Designing a minibinder for a DUF2384 domain-containing protein

The target, a DUF2384 domain-containing protein from a Gemmatimonadota bacterium (possibly just one domain of it): MTIATTAPLGETAQILGVRYRLHNGFDLIEMSNRGIARSELIKLAEYLAISPGQLIRLLPISERTVQRHGDAKPFSRAVSEQVIQIASVAARGVAVFEDRDHFLYWLKQPCVALGNKVPLELLNSRFGADIVLNELGRIEHGVFA

The starting binder, 63 residues long: SLAKRRNRLKILIYLTQNEIGWPQQAIAAGDHEARRELRRLQAKVRTLQRQYAETIEAMRRAA

Folding the sequences together gives this model.
């Protein structure tokens, strides 16, 4: 299951502060090719209630390189795809929890089901994002007793 | 609505069960003061589970 096929695309766009609608995975490709700018990165960090520095540590770019980056210049495709991936996971997580604050609390705490790893810290890779998405699916569809 | 209450209780149970991990590990490491916190969290889980079961039953009667 891929992020493009399971993410609430409207909420993903809203989290990043983009004005246009995302209808499908091809729109995500287009957005990643055009590139995310500093403003979208900052909006994601604000949405997650983390510092821009904390968010940058999840991305394939150094804080030093970001500091030198022009405000209006789009980030590379690799950085942009990762930003979009994290936003898509957040959109999915809020939909599952039906409460942004509960999702953000969960995101930032060690998770027993994930071997006491912090879900936010797993978002530094596609594999970690898939692990987080799988747990969100278990929360959504699981039976609790 | 009953469906919204069911989902909220499901999430609260999940989150509370996750919080239990810390005091359990502390007790295993010899910190016996964490037993009060463990009992508090376990009691909270039992209360939430009871409310969840009541909500499920109410939904069945309404269907």

The site on the target combines aromatic and aliphatic side chains (Phe97, His102, Tyr105, Trp106, Ile139, Phe144) with several glutamates and a loop that exposes its backbone around Pro110 and Val112. The binder meets it with its first helix, where Ile11, Tyr14 and Leu15 lie against the hydrophobic surface, flanked by the polar Asn7, Lys10, Asn18 and Glu19.

Nothing here is measured in a lab: every structure is predicted, and every effect is judged from the computed interface. Each variant is made from the running best and compared with it.

1. Q: What happens on changing the binder's isoleucine 56 to valine? A: The edit is expected to make little difference, so the starting design remains the running best. Position 56 sits on the second helix, and neither side chain keeps in contact with the target. Elsewhere, binder Asn7 loses its hydrogen bond to target Glu98, at no apparent cost.

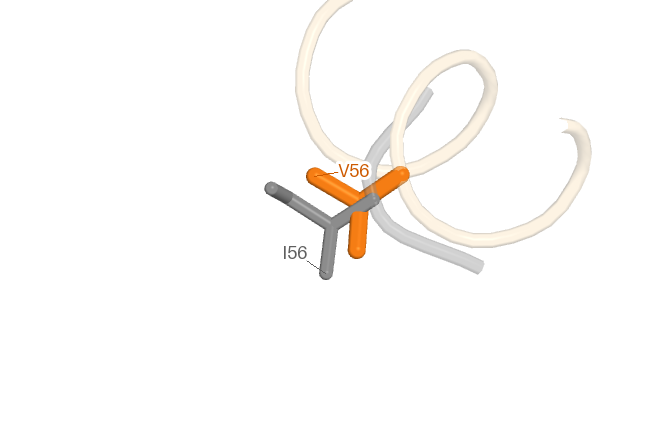
Isoleucine 56 to valine, with no target residue near enough to draw; close-ups show the old side chain in gray, the new one in orange and target residues in blue. Here and below, any dashes link polar atoms that lie close in one sampled model; a bond that most other predictions lack is treated as absent in the text.

2. Q: What about two edits together, asparagine 7 to serine and isoleucine 11 to valine? A: The pair is expected to hurt badly and is dropped. In the running best, Asn7 hydrogen-bonds to target Glu98 and Ile11 rests on target Phe97. With both shortened, the binder can no longer be placed reliably. Lost reach is a plausible cause, but the blame cannot be assigned to either edit.

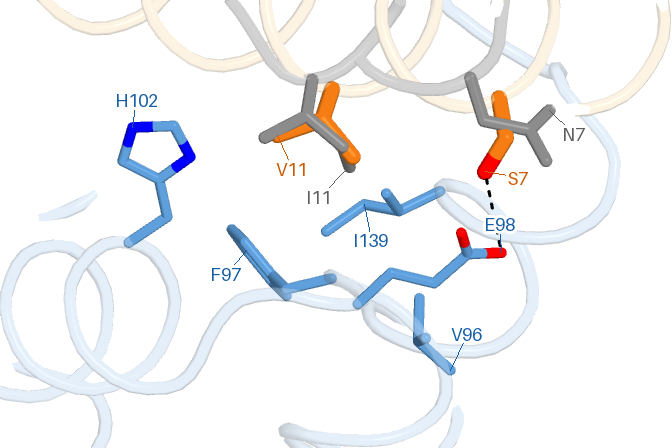
Asparagine 7 to serine and isoleucine 11 to valine, near target Phe97, Glu98 and His102.

3. Q: How does leucine 15 to phenylalanine fare? A: It is expected to hurt a great deal, and leucine stays. Leu15 nestles among target Phe97, His102 and Trp106, whereas the variant has no dependable binding position. An aromatic patch may seem to invite another ring, but this spot probably suits the branched shape of leucine.

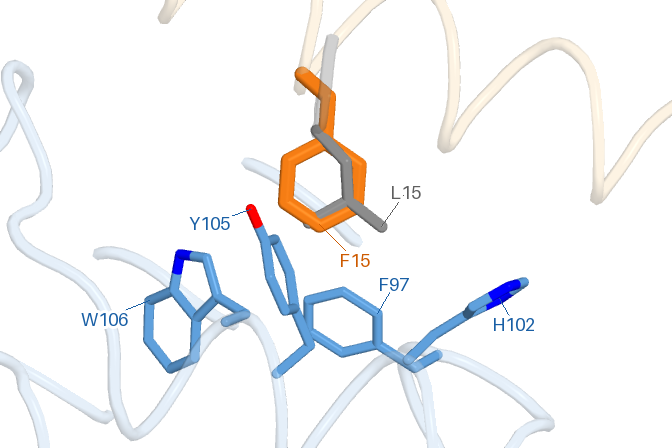
Leucine 15 to phenylalanine, among target Phe97, His102, Tyr105 and Trp106.

4. Q: What does asparagine 7 to histidine do? A: This edit is expected to help, and the variant becomes the running best. Like asparagine, histidine lies against target Glu98, but its hydrogen bond goes to the backbone of target Val96 instead of to Glu98. A backbone partner moves less than a glutamate side chain, which may make it a steadier anchor.

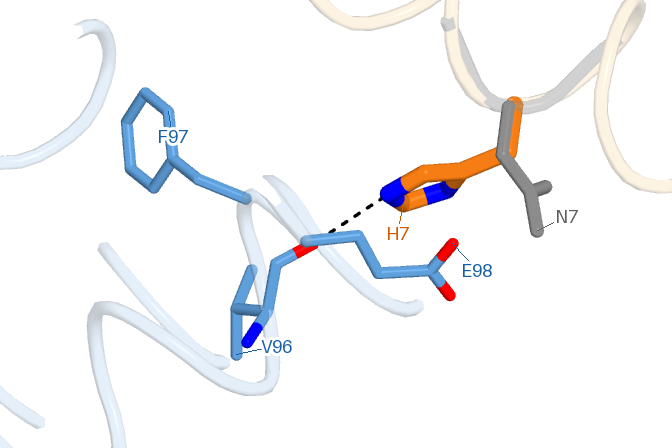
Asparagine 7 to histidine, beside target Val96, Phe97 and Glu98.

5. Q: What follows from asparagine 18 to aspartate plus glutamine 25 to histidine? A: Together they are expected to hurt severely, and neither is kept. Asn18 hydrogen-bonds to the target backbone at Pro110 and Val112; Asp18 bonds at Val112 and Ala113 and leans on Cys111 and Val112. Position 25 only grazes this loop either way, while binder Trp22 gains contact with it. Aspartate lacks asparagine's hydrogen-bond donor, which could explain the lost Pro110 bond, though neither edit is tested alone.

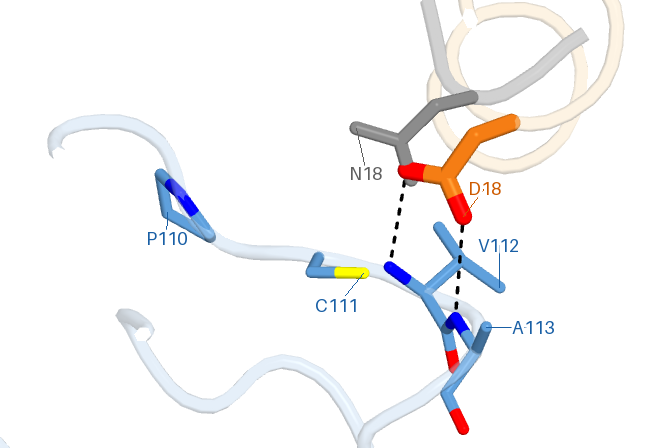
Asparagine 18 to aspartate, with target Pro110, Cys111, Val112 and Ala113.

6. Q: On the second helix, what is the effect of tyrosine 52 to lysine? A: It is expected to neither help nor hurt, so tyrosine remains. Tyr52 touches target Phe144 in the running best, and lysine finds no lasting partner. That contact between rings appears dispensable.

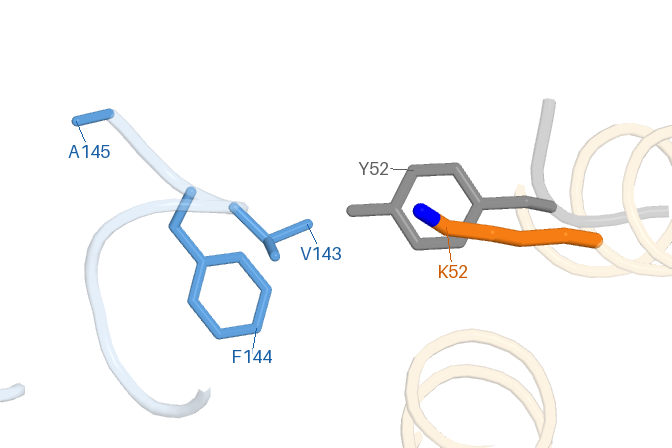
Tyrosine 52 to lysine, near target Val143, Phe144 and Ala145.

7. Q: How does the design respond to glutamate 19 to isoleucine? A: The edit is expected to hurt and is set aside. Glu19 forms a hydrogen bond with target Tyr105. Isoleucine sits against the same tyrosine but has no polar group for its hydroxyl, suggesting that nonpolar contact does not replace the bond.

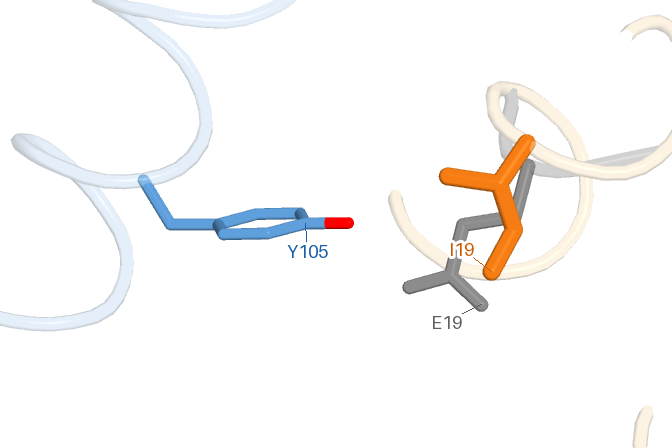
Glutamate 19 to isoleucine, next to target Tyr105.

8. Q: And lysine 10 to isoleucine? A: This is expected to hurt, leaving the running best unchanged. Lys10 does two jobs: it lies along target Phe144, and its amine hydrogen-bonds to the backbone of target Ile139 and Glu140. Isoleucine preserves only the Phe144 contact. Backbone carbonyls at the end of a helix are good partners for a positive charge, so losing them is the likely cost.

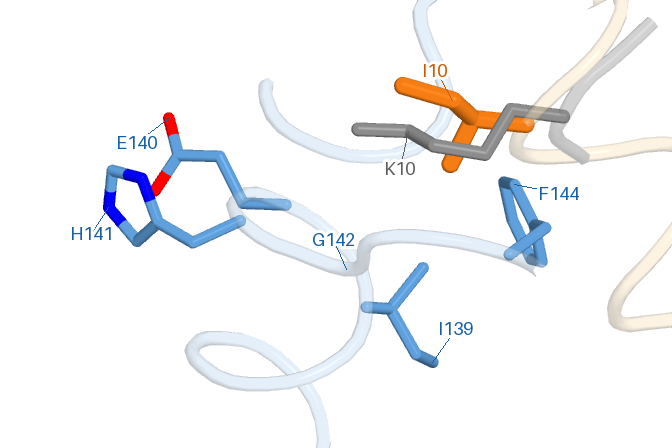
Lysine 10 to isoleucine, with target Ile139, Glu140 and Phe144.

9. Q: What comes of combining leucine 15 to alanine with tyrosine 52 to proline? A: The combination is expected to hurt greatly and is discarded. Beforehand, Leu15 meets target Phe97, His102 and Trp106, and Tyr52 meets target Phe144; afterwards, the prediction cannot settle on an arrangement. Alanine may leave a hollow in the interface, and proline may disrupt the second helix. Either or both could be responsible.

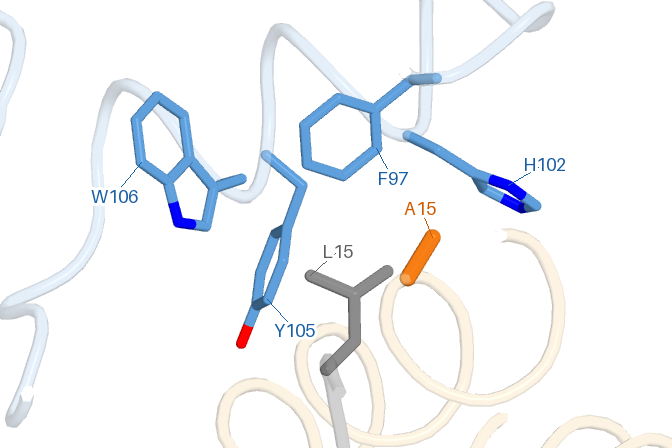
Leucine 15 to alanine, facing target Phe97, His102, Tyr105 and Trp106.

10. Q: Where does tryptophan 22 to leucine take the design? A: It is expected to help, and Leu22 joins His7 in the running best. Neither residue at this first-helix position holds a consistent target contact, so direct interactions do not explain the gain. Binder Leu12 does newly touch target His102, which may reflect a small shift in how the helix sits.

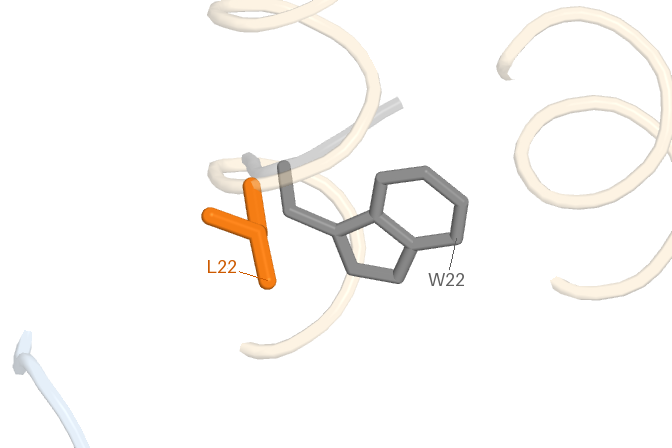
Tryptophan 22 to leucine, with no target residue close enough to show.

11. Q: What happens with leucine 15 to tryptophan? A: The edit is expected to hurt sharply and is not carried forward. Leucine's fit against target Phe97, His102 and Trp106 gives way to an uncertain placement of the whole binder. Taken with the phenylalanine variant, this suggests there is too little room for an aromatic side chain.

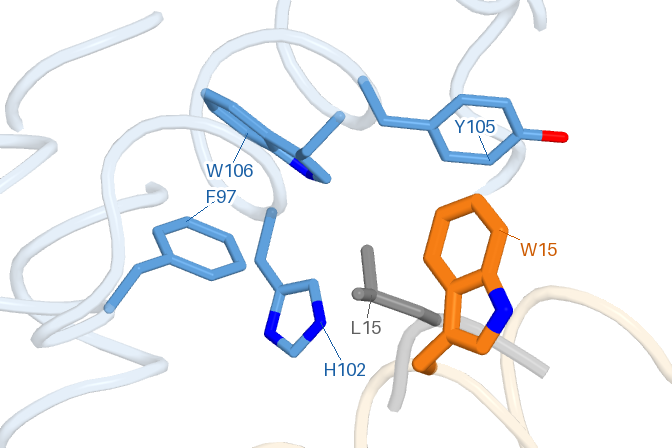
Leucine 15 to tryptophan, amid target Phe97, His102, Tyr105 and Trp106.

12. Q: How about glycine 21 to isoleucine? A: This one is expected to hurt, so glycine is retained. Gly21, on the first helix, only brushes target Val112, while isoleucine makes fuller contact with it. Added hydrophobic contact usually looks attractive, and the contacts alone do not explain why the variant does worse.

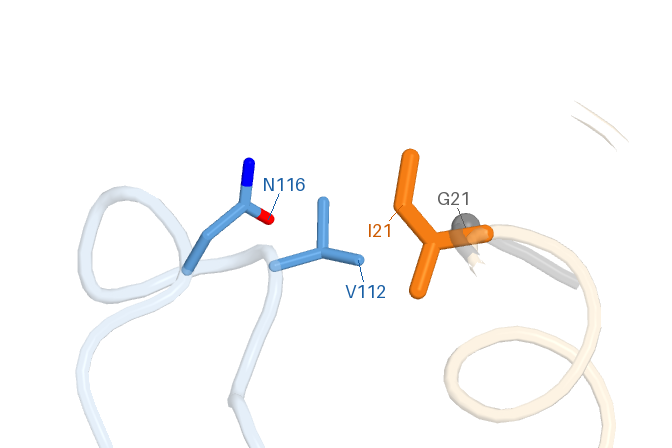
Glycine 21 to isoleucine, near target Val112 and Asn116.

13. Q: What is the effect of arginine 35 to lysine? A: No real change is expected, and the running best stands. Both residues carry a positive charge, and neither engages the target in a sustained way from this spot on the second helix.

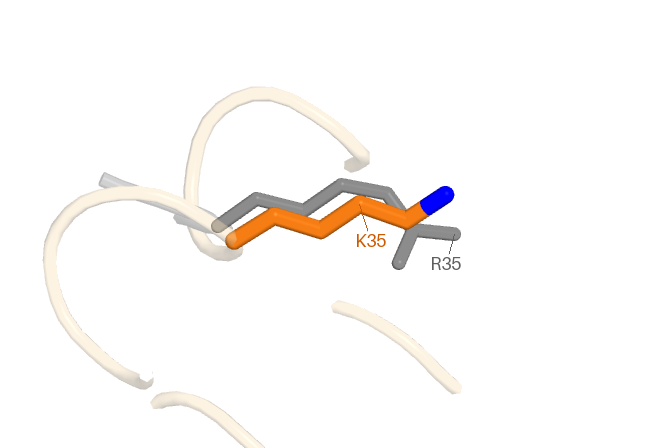
Arginine 35 to lysine, with no target residue in drawing range.

14. Q: What does glutamate 19 to lysine do? A: It is expected to hurt, and glutamate stays. Lysine still lies against target Tyr105, but the hydrogen bond disappears. The reversed charge could contribute, yet uncharged isoleucine also loses the bond and also does worse, so the missing bond is the simpler explanation for both.

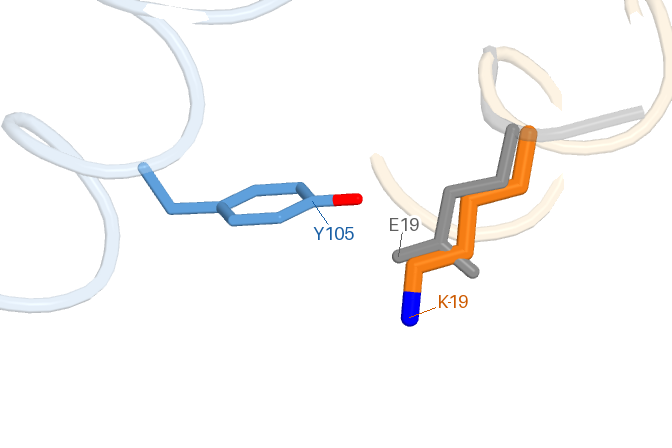
Glutamate 19 to lysine, beside target Tyr105.

15. Q: How does valine 45 to leucine turn out? A: The edit is expected to be roughly neutral and is not adopted. Neither side chain has a regular target partner at this second-helix position. A hydrogen bond appears between binder Gln25 and target Asn116, without a clear benefit.

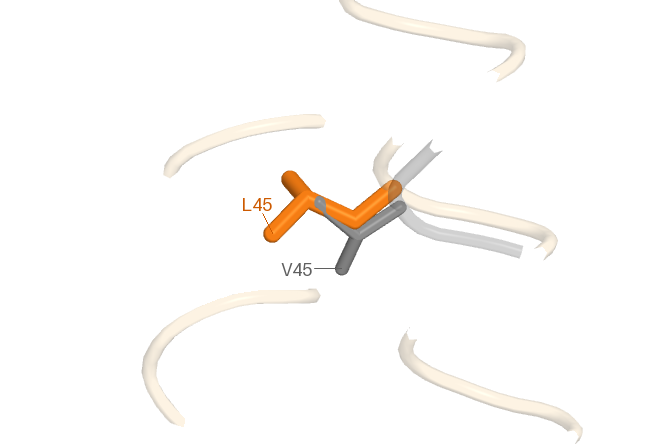
Valine 45 to leucine, with no target residue nearby to draw.

16. Q: What about isoleucine 11 to tyrosine? A: It is expected to hurt heavily, so isoleucine is kept. Ile11 presses against target Phe97 and His102, and with tyrosine there is no trustworthy model of the complex. The longer ring and its polar hydroxyl probably fit poorly in this hydrophobic space, one helical turn from binder Leu15.

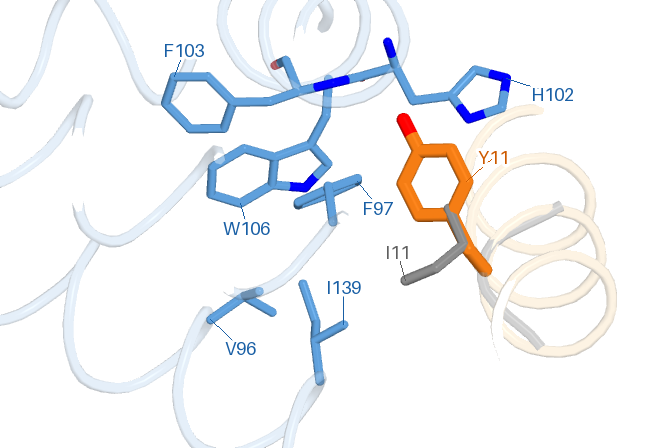
Isoleucine 11 to tyrosine, overlaid on the earlier design's pose, with target Phe97, His102, Trp106 and Ile139.

17. Q: What results from arginine 6 to lysine? A: Predicted binding is about the same, and arginine remains. Although position 6 is on the first helix, neither residue maintains contact with the target, and the charge is conserved. Binder Ile13 picks up a contact with target Phe144, to little effect.

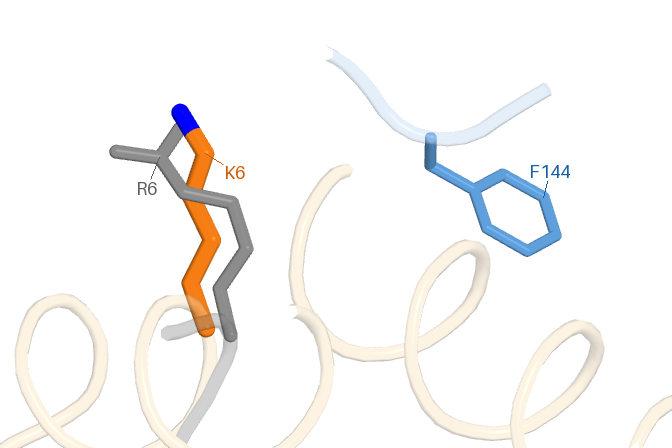
Arginine 6 to lysine, with target Phe144.

18. Q: What happens when proline 23 to alanine accompanies arginine 35 to lysine? A: The pair is expected to help, and both edits enter the running best. Neither position holds onto the target before or after, but binder Leu22 now rests on target Pro110 and Val112, and binder Gln25 hydrogen-bonds to target Asn116. The lysine edit alone is neutral in variant 13, which points to alanine, by itself or in combination. Replacing proline restores a backbone hydrogen-bond donor and may let this part of the first helix settle against the target loop.

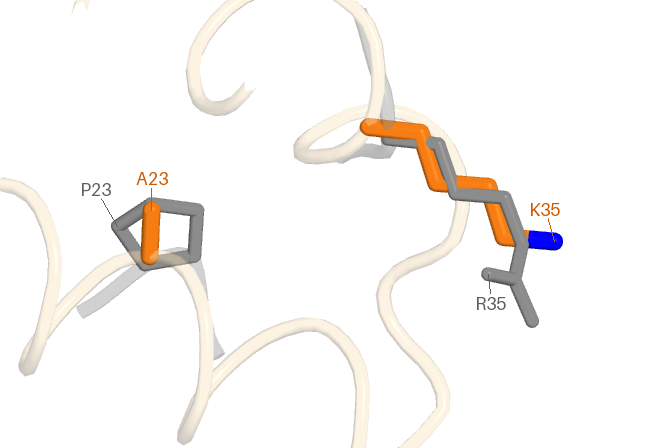
Proline 23 to alanine and arginine 35 to lysine, with no target residue close enough to appear.

The best design overall is variant 18: SLAKRRHRLKILIYLTQNEIGLAQQAIAAGDHEAKRELRRLQAKVRTLQRQYAETIEAMRRAA

It carries asparagine 7 to histidine, tryptophan 22 to leucine, proline 23 to alanine and arginine 35 to lysine. Its interface is modelled with confidence and is predicted to be far better than that of the starting design.

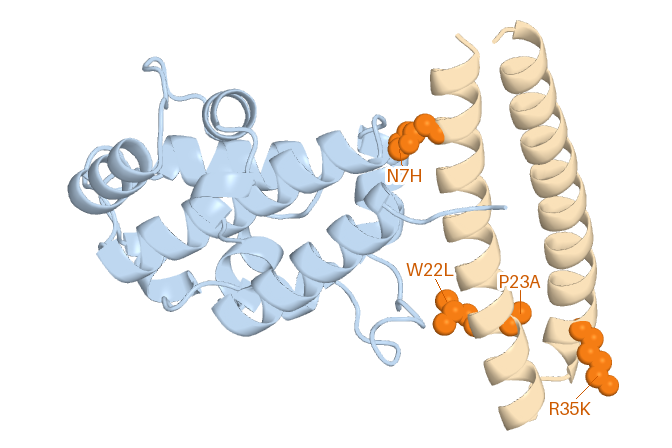
The whole final complex, with the target in pale blue, the binder in pale orange and side chains that differ from the start as orange spheres.

So what does this target want from a binder? The predictions favor one helix carrying nearly the whole interface, centered on medium-sized, branched hydrophobic side chains: Ile11 against target Phe97 and His102, and Leu15 against those residues plus Tyr105 and Trp106. Between them, binder Tyr14 hydrogen-bonds to target Trp106 and Glu135 and touches Ile139, although no variant tests it.

Around that center, they favor polar side chains matched to specific partners. These are histidine at 7 for the target's Val96 backbone, lysine at 10 for its Ile139 and Glu140 backbone, and glutamate at 19 for its Tyr105. Asparagine at 18 appears to suit the target backbone at Pro110 and Val112, though the evidence comes from a paired edit. Farther along the helix, leucine is preferred to tryptophan at 22, and alanine probably to proline at 23.

The predictions argue against aromatic rings at binder positions 11 and 15, against giving up the hydrogen bonds at 10 and 19, and against isoleucine at 21. Smaller residues at 11 and 15 also look risky, although each is tried only alongside another edit. Conservative single edits at 6, 35, 45 and 56, which lack steady contact with the target, are expected to change little.